The target is a bacterial pyridoxamine 5'-phosphate oxidase N-terminal domain-containing protein.

Target sequence: MHVGIKLCAWLYFHGFIREDKLTKAFTLSQVLRDLFGSQRSAVLATAESGRPYLSLMAFAASDDLKYLVVVTPKASRKYRNLVADPRVALLVDNRTNNPEDVKQAIAVTVMGVAEECSPAEAEYFLGLYRDRHPHLVEFANSLENVLIKVRVDRYYLVSRFQDVREYSPGP

Starting minibinder: SVLARLKRVFDENPGFAADIEAVMDSPGGTPDDVMRAIRRALRTIDSPRQRATLRALHDAIFFLTMNEFLDQ

Computed backbone of the complex, before any changes:
């Protein structure tokens, strides 16, 4: 029994994964990495006493997909909101505002928790942002602004065509 | 197929395969240990096809072990 089969069995029998979802997870990986590679902006959702607030943010993702990073002015509503309630969401999509978006557009919702970087990790996450957005280096370095690390709890693929990518359904 | 792509990566990279088996044989082995082994392999494996397969495997393990991703 080769190592790939052993690994799948090991993950399943120790309760780390539910049944045969490996192919779906592989597809999601490709979709997410393609989307994050092509898109530079996300919609950040924060809350003020349960009331949602949306902001357009330049973002970067860590290579292991565990974190997203954004930079915001300290004197902003979104910063006050995420300090008071660190639960956030981000939406990243590839819509081009044309009629075919209904059939072709892909979006991913990211659910996560906003965290401050420890001193030990701050240069790494700031590096991710500056590498992705070299035009924003002064903004990212300004003392008036803060780097926000979002620890990802969950990714949702939001697409009418998700089943087509996994199984090519005809109906 | 996904399993065929994985088999090829393991067959062509026996050191990596041994690292993965060592994690699975360890009493305290976790999916995070597997993902770390994949990231180590990505530092040395140059084939674009193999790298794509390894990244997809890493991400698949991450998504599947998040539980919240797949549970209501």

Every structure and binding outcome here comes from a model, not from a measurement.

## Variant 1

With L6A, V23W and D59S in place, predicted binding is far weaker than for the starting design, our first template. In the template, binder Leu6 rests against target Phe26, while binder Asp59 hydrogen-bonds to target Ser29 and forms a salt bridge with Arg33. The variant has no reliable pose, but giving up that packing and charge pair is a plausible cost.

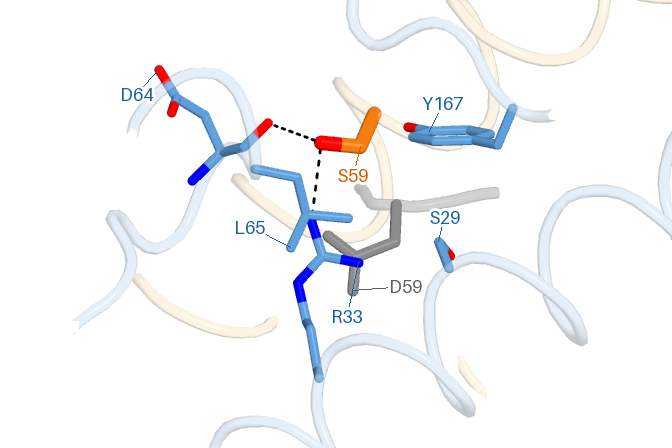
D59S, with the old side chain in gray, the new one in orange, and target residues including Ser29, Arg33 and Leu65 in blue. Throughout, dashed lines are the polar contacts of just the one model drawn; the text goes by what most predictions agree on, which may be fewer bonds.

## Variant 2

Once E21V, R55T, D59T and F69W are introduced, the predicted interaction weakens. The model cannot place this binder confidently. Removing its Arg55 might ease repulsion from target Arg33, but valine and threonine cannot replace the salt bridges from binder Glu21 and Asp59 to target Lys6 and Arg33.

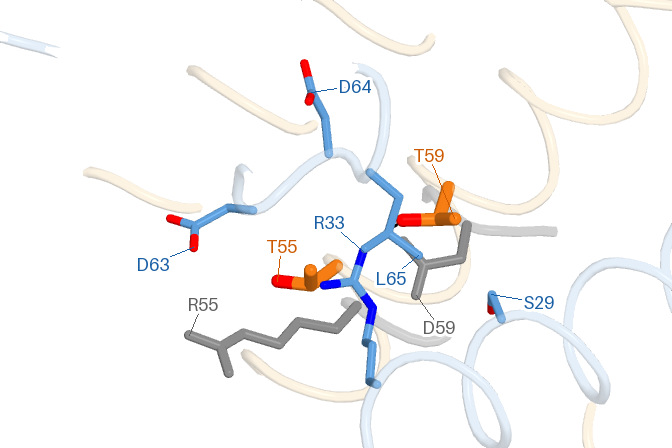
D59T and R55T beside target Ser29, Arg33 and Leu65.

## Variant 3

Relative to the template, the variant with L6Y and T65V is predicted to bind far worse. Binder Leu6 and Thr65 originally touch target Phe26 and Phe16, respectively. Tyrosine adds bulk and valine removes a hydroxyl, but without a dependable pose the cause stays unclear.

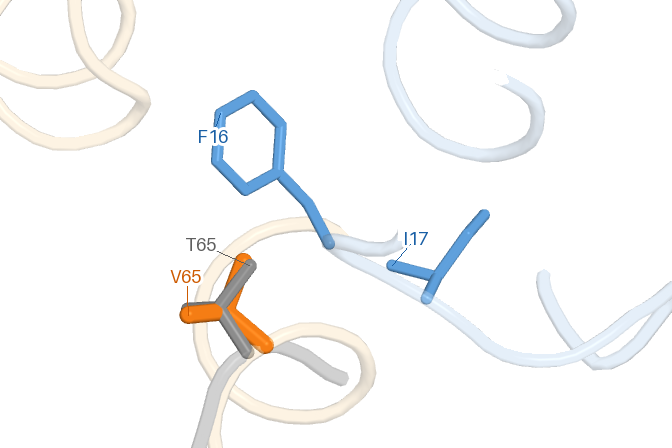
T65V laid onto the template's pose, near target Phe16 and Ile17.

## Variant 4

For M35R and N67D, the computed effect on binding is strongly favorable, and this variant becomes the template. Neither original residue holds a steady contact. Now binder Arg35 hydrogen-bonds to the backbone of target Asp64, despite the positive Lys66 nearby. Binder Asp67 grazes target Arg154, and binder Met66 gains packing against target Tyr155. The hydrogen bond and the charge match could both contribute.

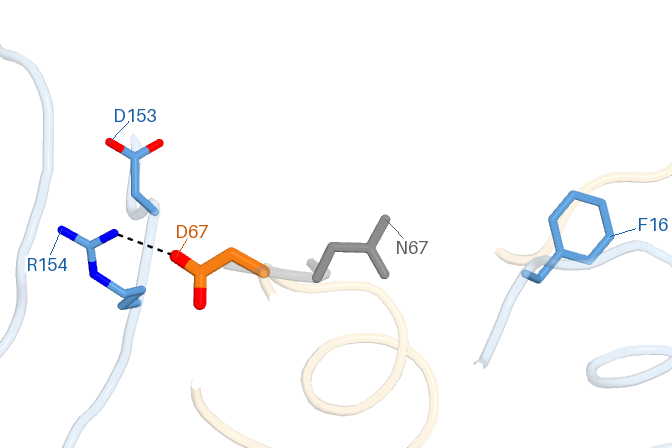
N67D with target Phe16, Asp153 and Arg154.

## Variant 5

With E21Q, A56R and F63L in place, modelled binding is weaker than for the template. Binder Arg56 adds a hydrogen bond to target Gln30, but the neutral Gln21 gives up the salt bridge to target Lys6. The smaller binder Leu63 also stops reaching target Ala25 and Leu65. Either loss might outweigh the gain.

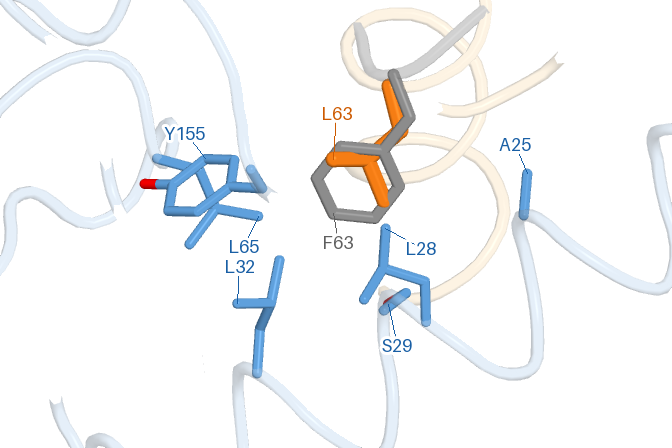
F63L among target Ala25, Leu28, Ser29, Leu32, Leu65 and Tyr155.

## Variant 6

Once A56R, H58Y and F63L are introduced, the predicted interaction strengthens, and all three carry forward. Binder Arg56 keeps alanine's contact with target Phe26 and extends to Ser29 and Gln30. Binder Tyr58 lies against target Asp64, as histidine did, and binder Leu63 retains most of phenylalanine's partners. Variant 5 shares A56R and F63L, so the difference points to keeping Glu21, adding Tyr58, or both.

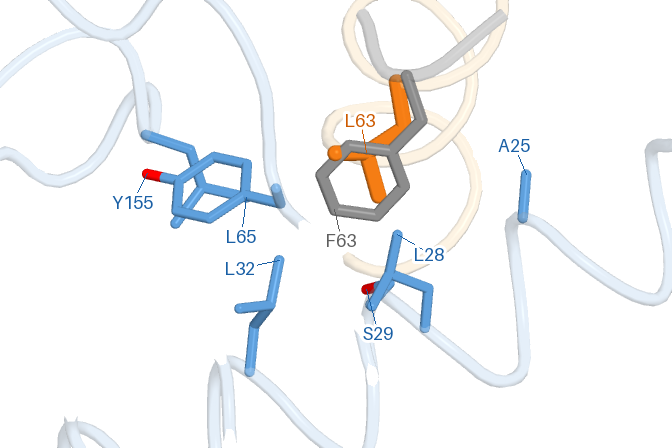
F63L with target residues including Leu28, Leu32 and Tyr155.

## Variant 7

Relative to the template, the combination of L57E, Y58F, A60T and L70M is expected to bind far worse. No trustworthy pose emerges. In the template, binder Leu57 meets target Leu7 and Phe26, and binder Ala60 meets target Ala25 and Phe26. A charge and a hydroxyl probably suit this oily surface poorly, though the milder swaps may matter too.

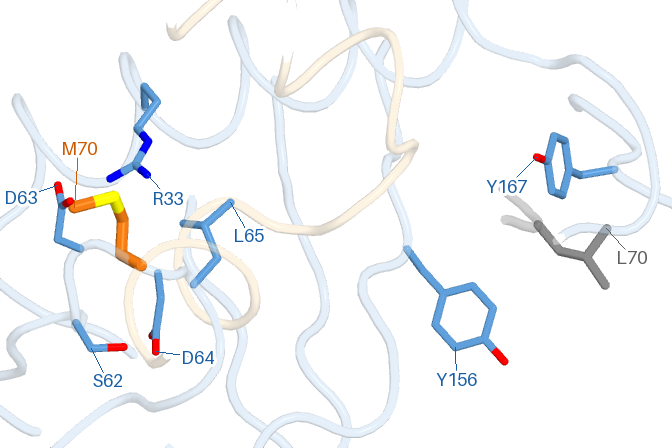
L70M laid onto the template's pose, with target residues including Tyr156 and Tyr167.

## Variant 8

For R43Q, Q50N, R55E and E68D, the predicted effect is favorable, and all four join the template. Binder positions 43 and 50 make no lasting contact before or after. Glu55 brushes target Ser29 and removes a positive charge near target Arg33. The shorter binder Asp68 loses glutamate's salt bridge to target Arg154 and hydrogen bond to Tyr156. Reduced repulsion may explain the net gain, but no mutation is tested alone.

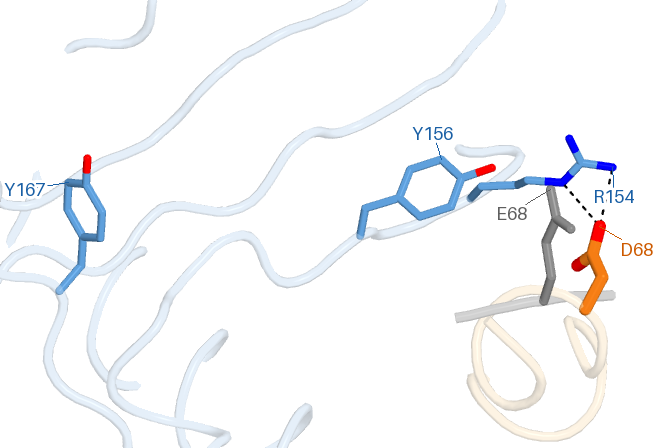
E68D with target Arg154, Tyr156 and Tyr167.

## Variant 9

With F10Q and R35Q in place, computed binding is weaker than for the template. Binder Phe10 covers target Val3 and Gly4, whereas glutamine keeps the Val3 contact and hydrogen-bonds to the target backbone at Met1 and Val3. Binder Gln35 bonds to target Lys66 instead of Asp64, and binder Arg39 loses a salt bridge to target Asp63. The new hydrogen bonds apparently do not repay these losses.

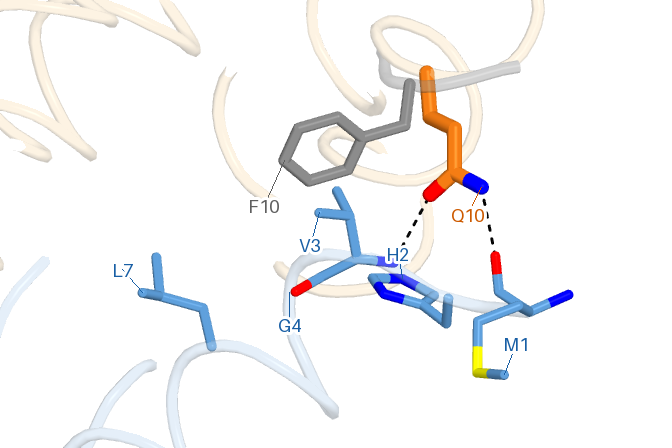
F10Q beside target Met1, Val3 and Gly4.

## Variant 10

Once R5Q, E21A and L64Q are introduced, the modelled interaction weakens. Binder position 5 largely withdraws from target Phe26, and E21A removes the salt bridge to target Lys6. Binder Leu64 nestles among target Ile17, Lys21, Leu22 and Ala25, while glutamine shifts toward the backbone of target Phe16 and Arg18. Trading hydrophobic packing for hydrogen bonds there may be a poor bargain.

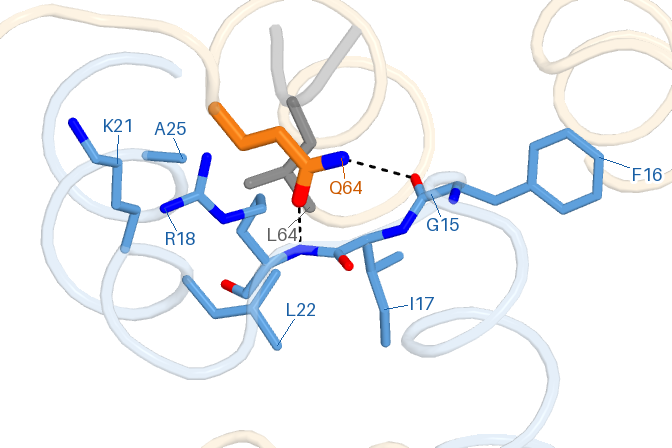
L64Q with target Phe16, Ile17, Arg18, Lys21, Leu22 and Ala25.

## Variant 11

Relative to the template, the variant with R5K and D71E is predicted to bind about the same, and neither mutation is kept. Binder Lys5 loses arginine's contact with target Phe26, while binder Glu71 just reaches target Leu157. Both swaps preserve charge, and these contacts appear to matter little.

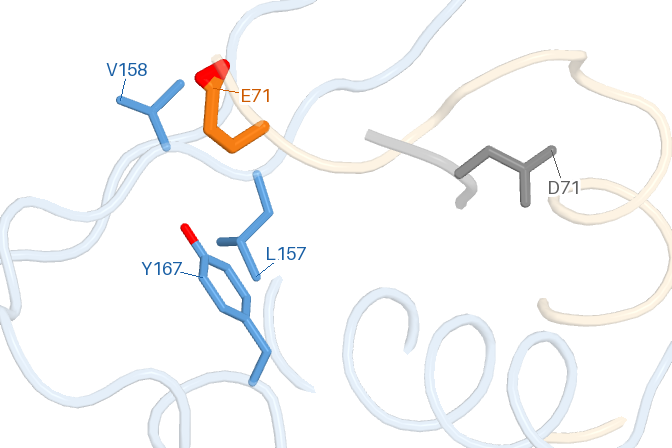
D71E near target Leu157, Val158 and Tyr167, with the old binder laid onto the new pose.

## Variant 12

For K7V, A17N and A60I, the computed effect on binding is strongly unfavorable. Binder Val7 still touches target His2, Asn17 leans more firmly on target Val3, and Ile60 retains target Ala25 and Phe26. These contacts do not explain the drop. However, binder Val2 loses target Thr23 and binder Leu57 loses target Phe26, so the bulkier isoleucine may be propping the helices apart.

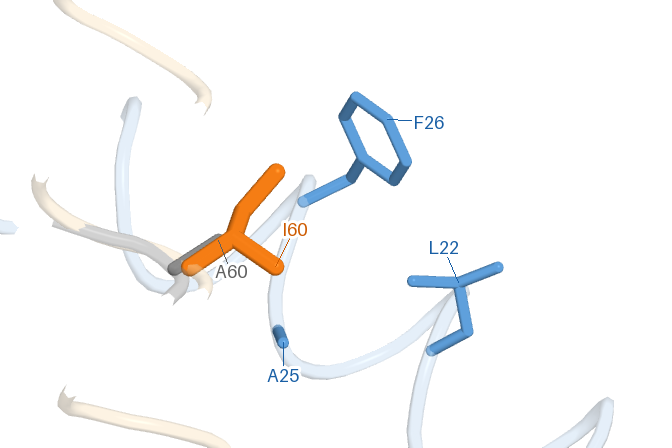
A60I facing target Leu22, Ala25 and Phe26.

## Variant 13

With V2H, T30Y and R35Y in place, predicted binding is far weaker than for the template. The pose is uncertain. Binder Val2 normally fits against target Leu22, Thr23 and Phe26, where histidine may be too large and polar. R35Y also removes the arginine that bonds to the backbone of target Asp64.

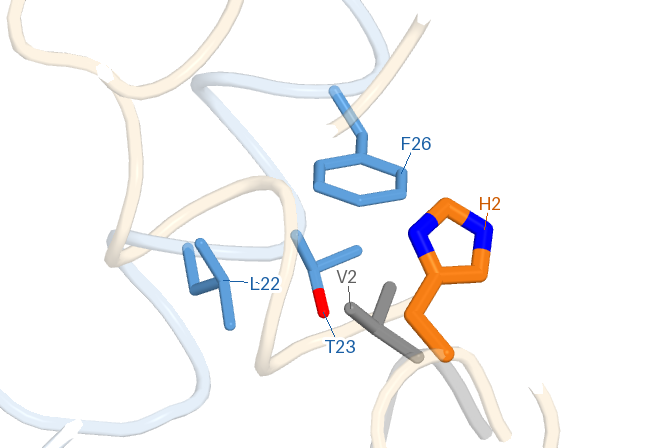
V2H laid onto the template's pose, beside target Leu22, Thr23 and Phe26.

## Variant 14

Once L6A, K7E, V23I and F69V are introduced, the predicted interaction weakens. Binder Ala6 loses leucine's light contacts with target Gly4, Leu22 and Phe26, while binder Glu7 gains hydrogen bonds to the target backbone at Gly4 and Ile5. Binder positions 23 and 69 stay marginal. The contacts offer no clear explanation.

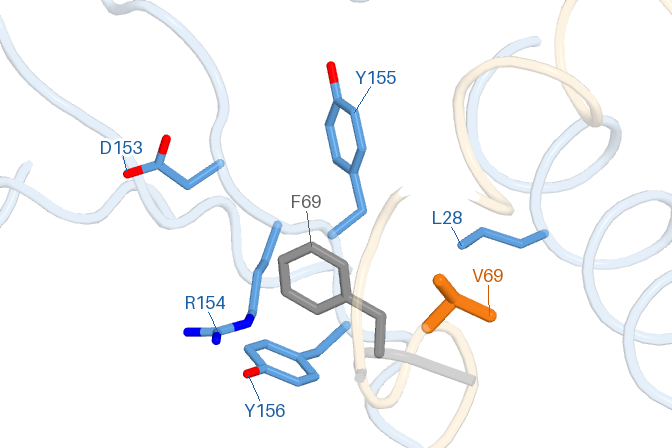
F69V with target residues including Leu28, Tyr155 and Tyr156.

## Variant 15

Relative to the template, the combination of A17E, D32E and L63K is expected to bind far worse. The model finds no convincing placement. Binder Leu63 occupies a pocket lined by target Leu28, Leu32 and Tyr155, where burying lysine's charge is probably costly. Lengthening binder Asp32 could also disturb its salt bridge with target Lys66.

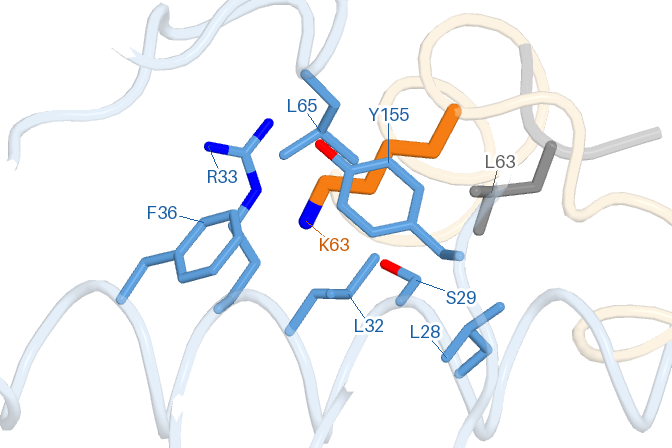
L63K laid onto the template's pose, among target Leu28, Ser29, Leu32 and Tyr155.

## Variant 16

For V2A, L3N, L57N and M66L, the modelled effect on binding is strongly unfavorable. With no reliable pose, the clues come from the template, where binder Val2 and Leu57 both touch target Phe26. Shrinking one and making the other polar likely strips away hydrophobic packing. M66L may also alter the fit against target Asp153 and Tyr155.

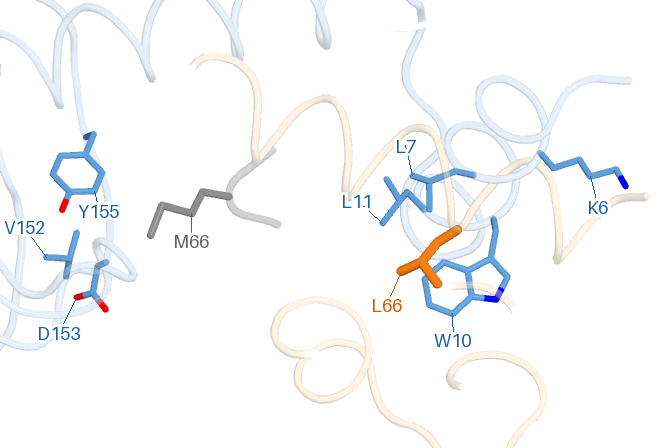
M66L laid onto the template's pose, with target residues including Val152, Asp153 and Tyr155.

## Variant 17

With F10D, V34R and F62W in place, computed binding is far weaker than for the template. The binder's placement is unresolved. Its Phe10 normally meets target Val3 and Gly4, and its Val34 meets target Leu7 and Trp10, so charges at these nonpolar sites are likely liabilities. Tryptophan at position 62 might also crowd target Leu65 and Lys66.

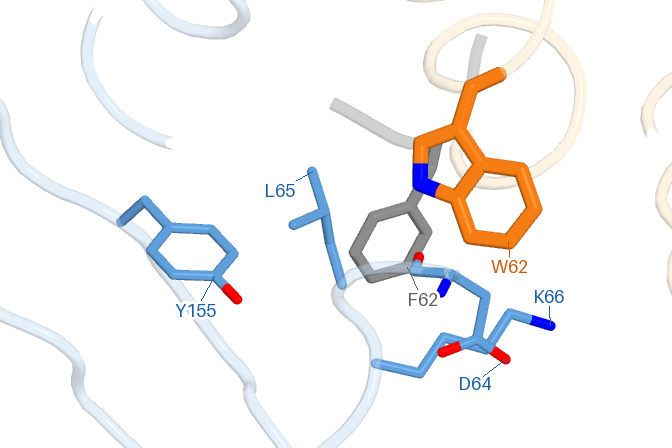
F62W laid onto the template's pose, near target Asp64, Leu65, Lys66 and Tyr155.

## Variant 18

Once R39Y and F69E are introduced, the predicted interaction weakens sharply. Neither new residue holds a steady contact. Binder position 39 sheds its repulsion from target Arg33 but also its salt bridge to Asp63, and position 69 loses its light touch on target Tyr155 and Tyr156. The missing salt bridge may contribute, though the contacts hardly account for so large a drop.

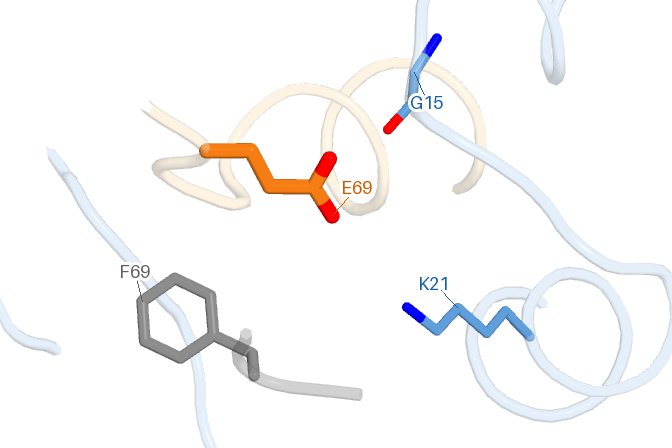
F69E with target Gly15 and Lys21, with the old binder laid onto the new pose.

## What this target wants

The best design is variant 8, predicted to bind far better than the start and with a confidently modelled interface. It carries M35R, R43Q, Q50N, R55E, A56R, H58Y, F63L, N67D and E68D.

Final sequence: SVLARLKRVFDENPGFAADIEAVMDSPGGTPDDVRRAIRRALQTIDSPRNRATLERLYDAIFLLTMDDFLDQ

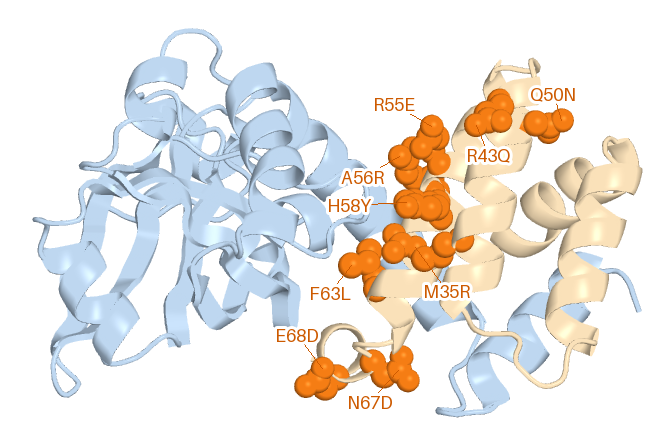
The final complex, with the target in pale blue, the binder in pale orange and side chains that differ from the start as orange spheres.

Because mutations always arrive in groups, the lessons for single positions are inferences. The predictions favor a hydrophobic center on the binder's fourth helix. Leu57 and a small Ala60 sit against target Phe26, Phe62 against target Leu65, Leu63 against target Leu28 and Leu32, and Leu64 against target Ile17 and Leu22. Binder Val2, Phe10 and Val34 extend this nonpolar surface.

Around it, the predictions favor matched charges, with binder Glu21, Asp32, Arg39 and Asp59 paired to target Lys6, Lys66, Asp63 and Arg33, respectively. The improved variants also bring binder Arg35 and Tyr58 to target Asp64, and remove the positive charge at binder position 55.

The predictions disfavor variants that put charged or polar side chains into the hydrophobic center, enlarge binder Ala60, or give up the acids at positions 21 and 59. Extra hydrogen bonds do not appear to make up for lost packing and salt bridges.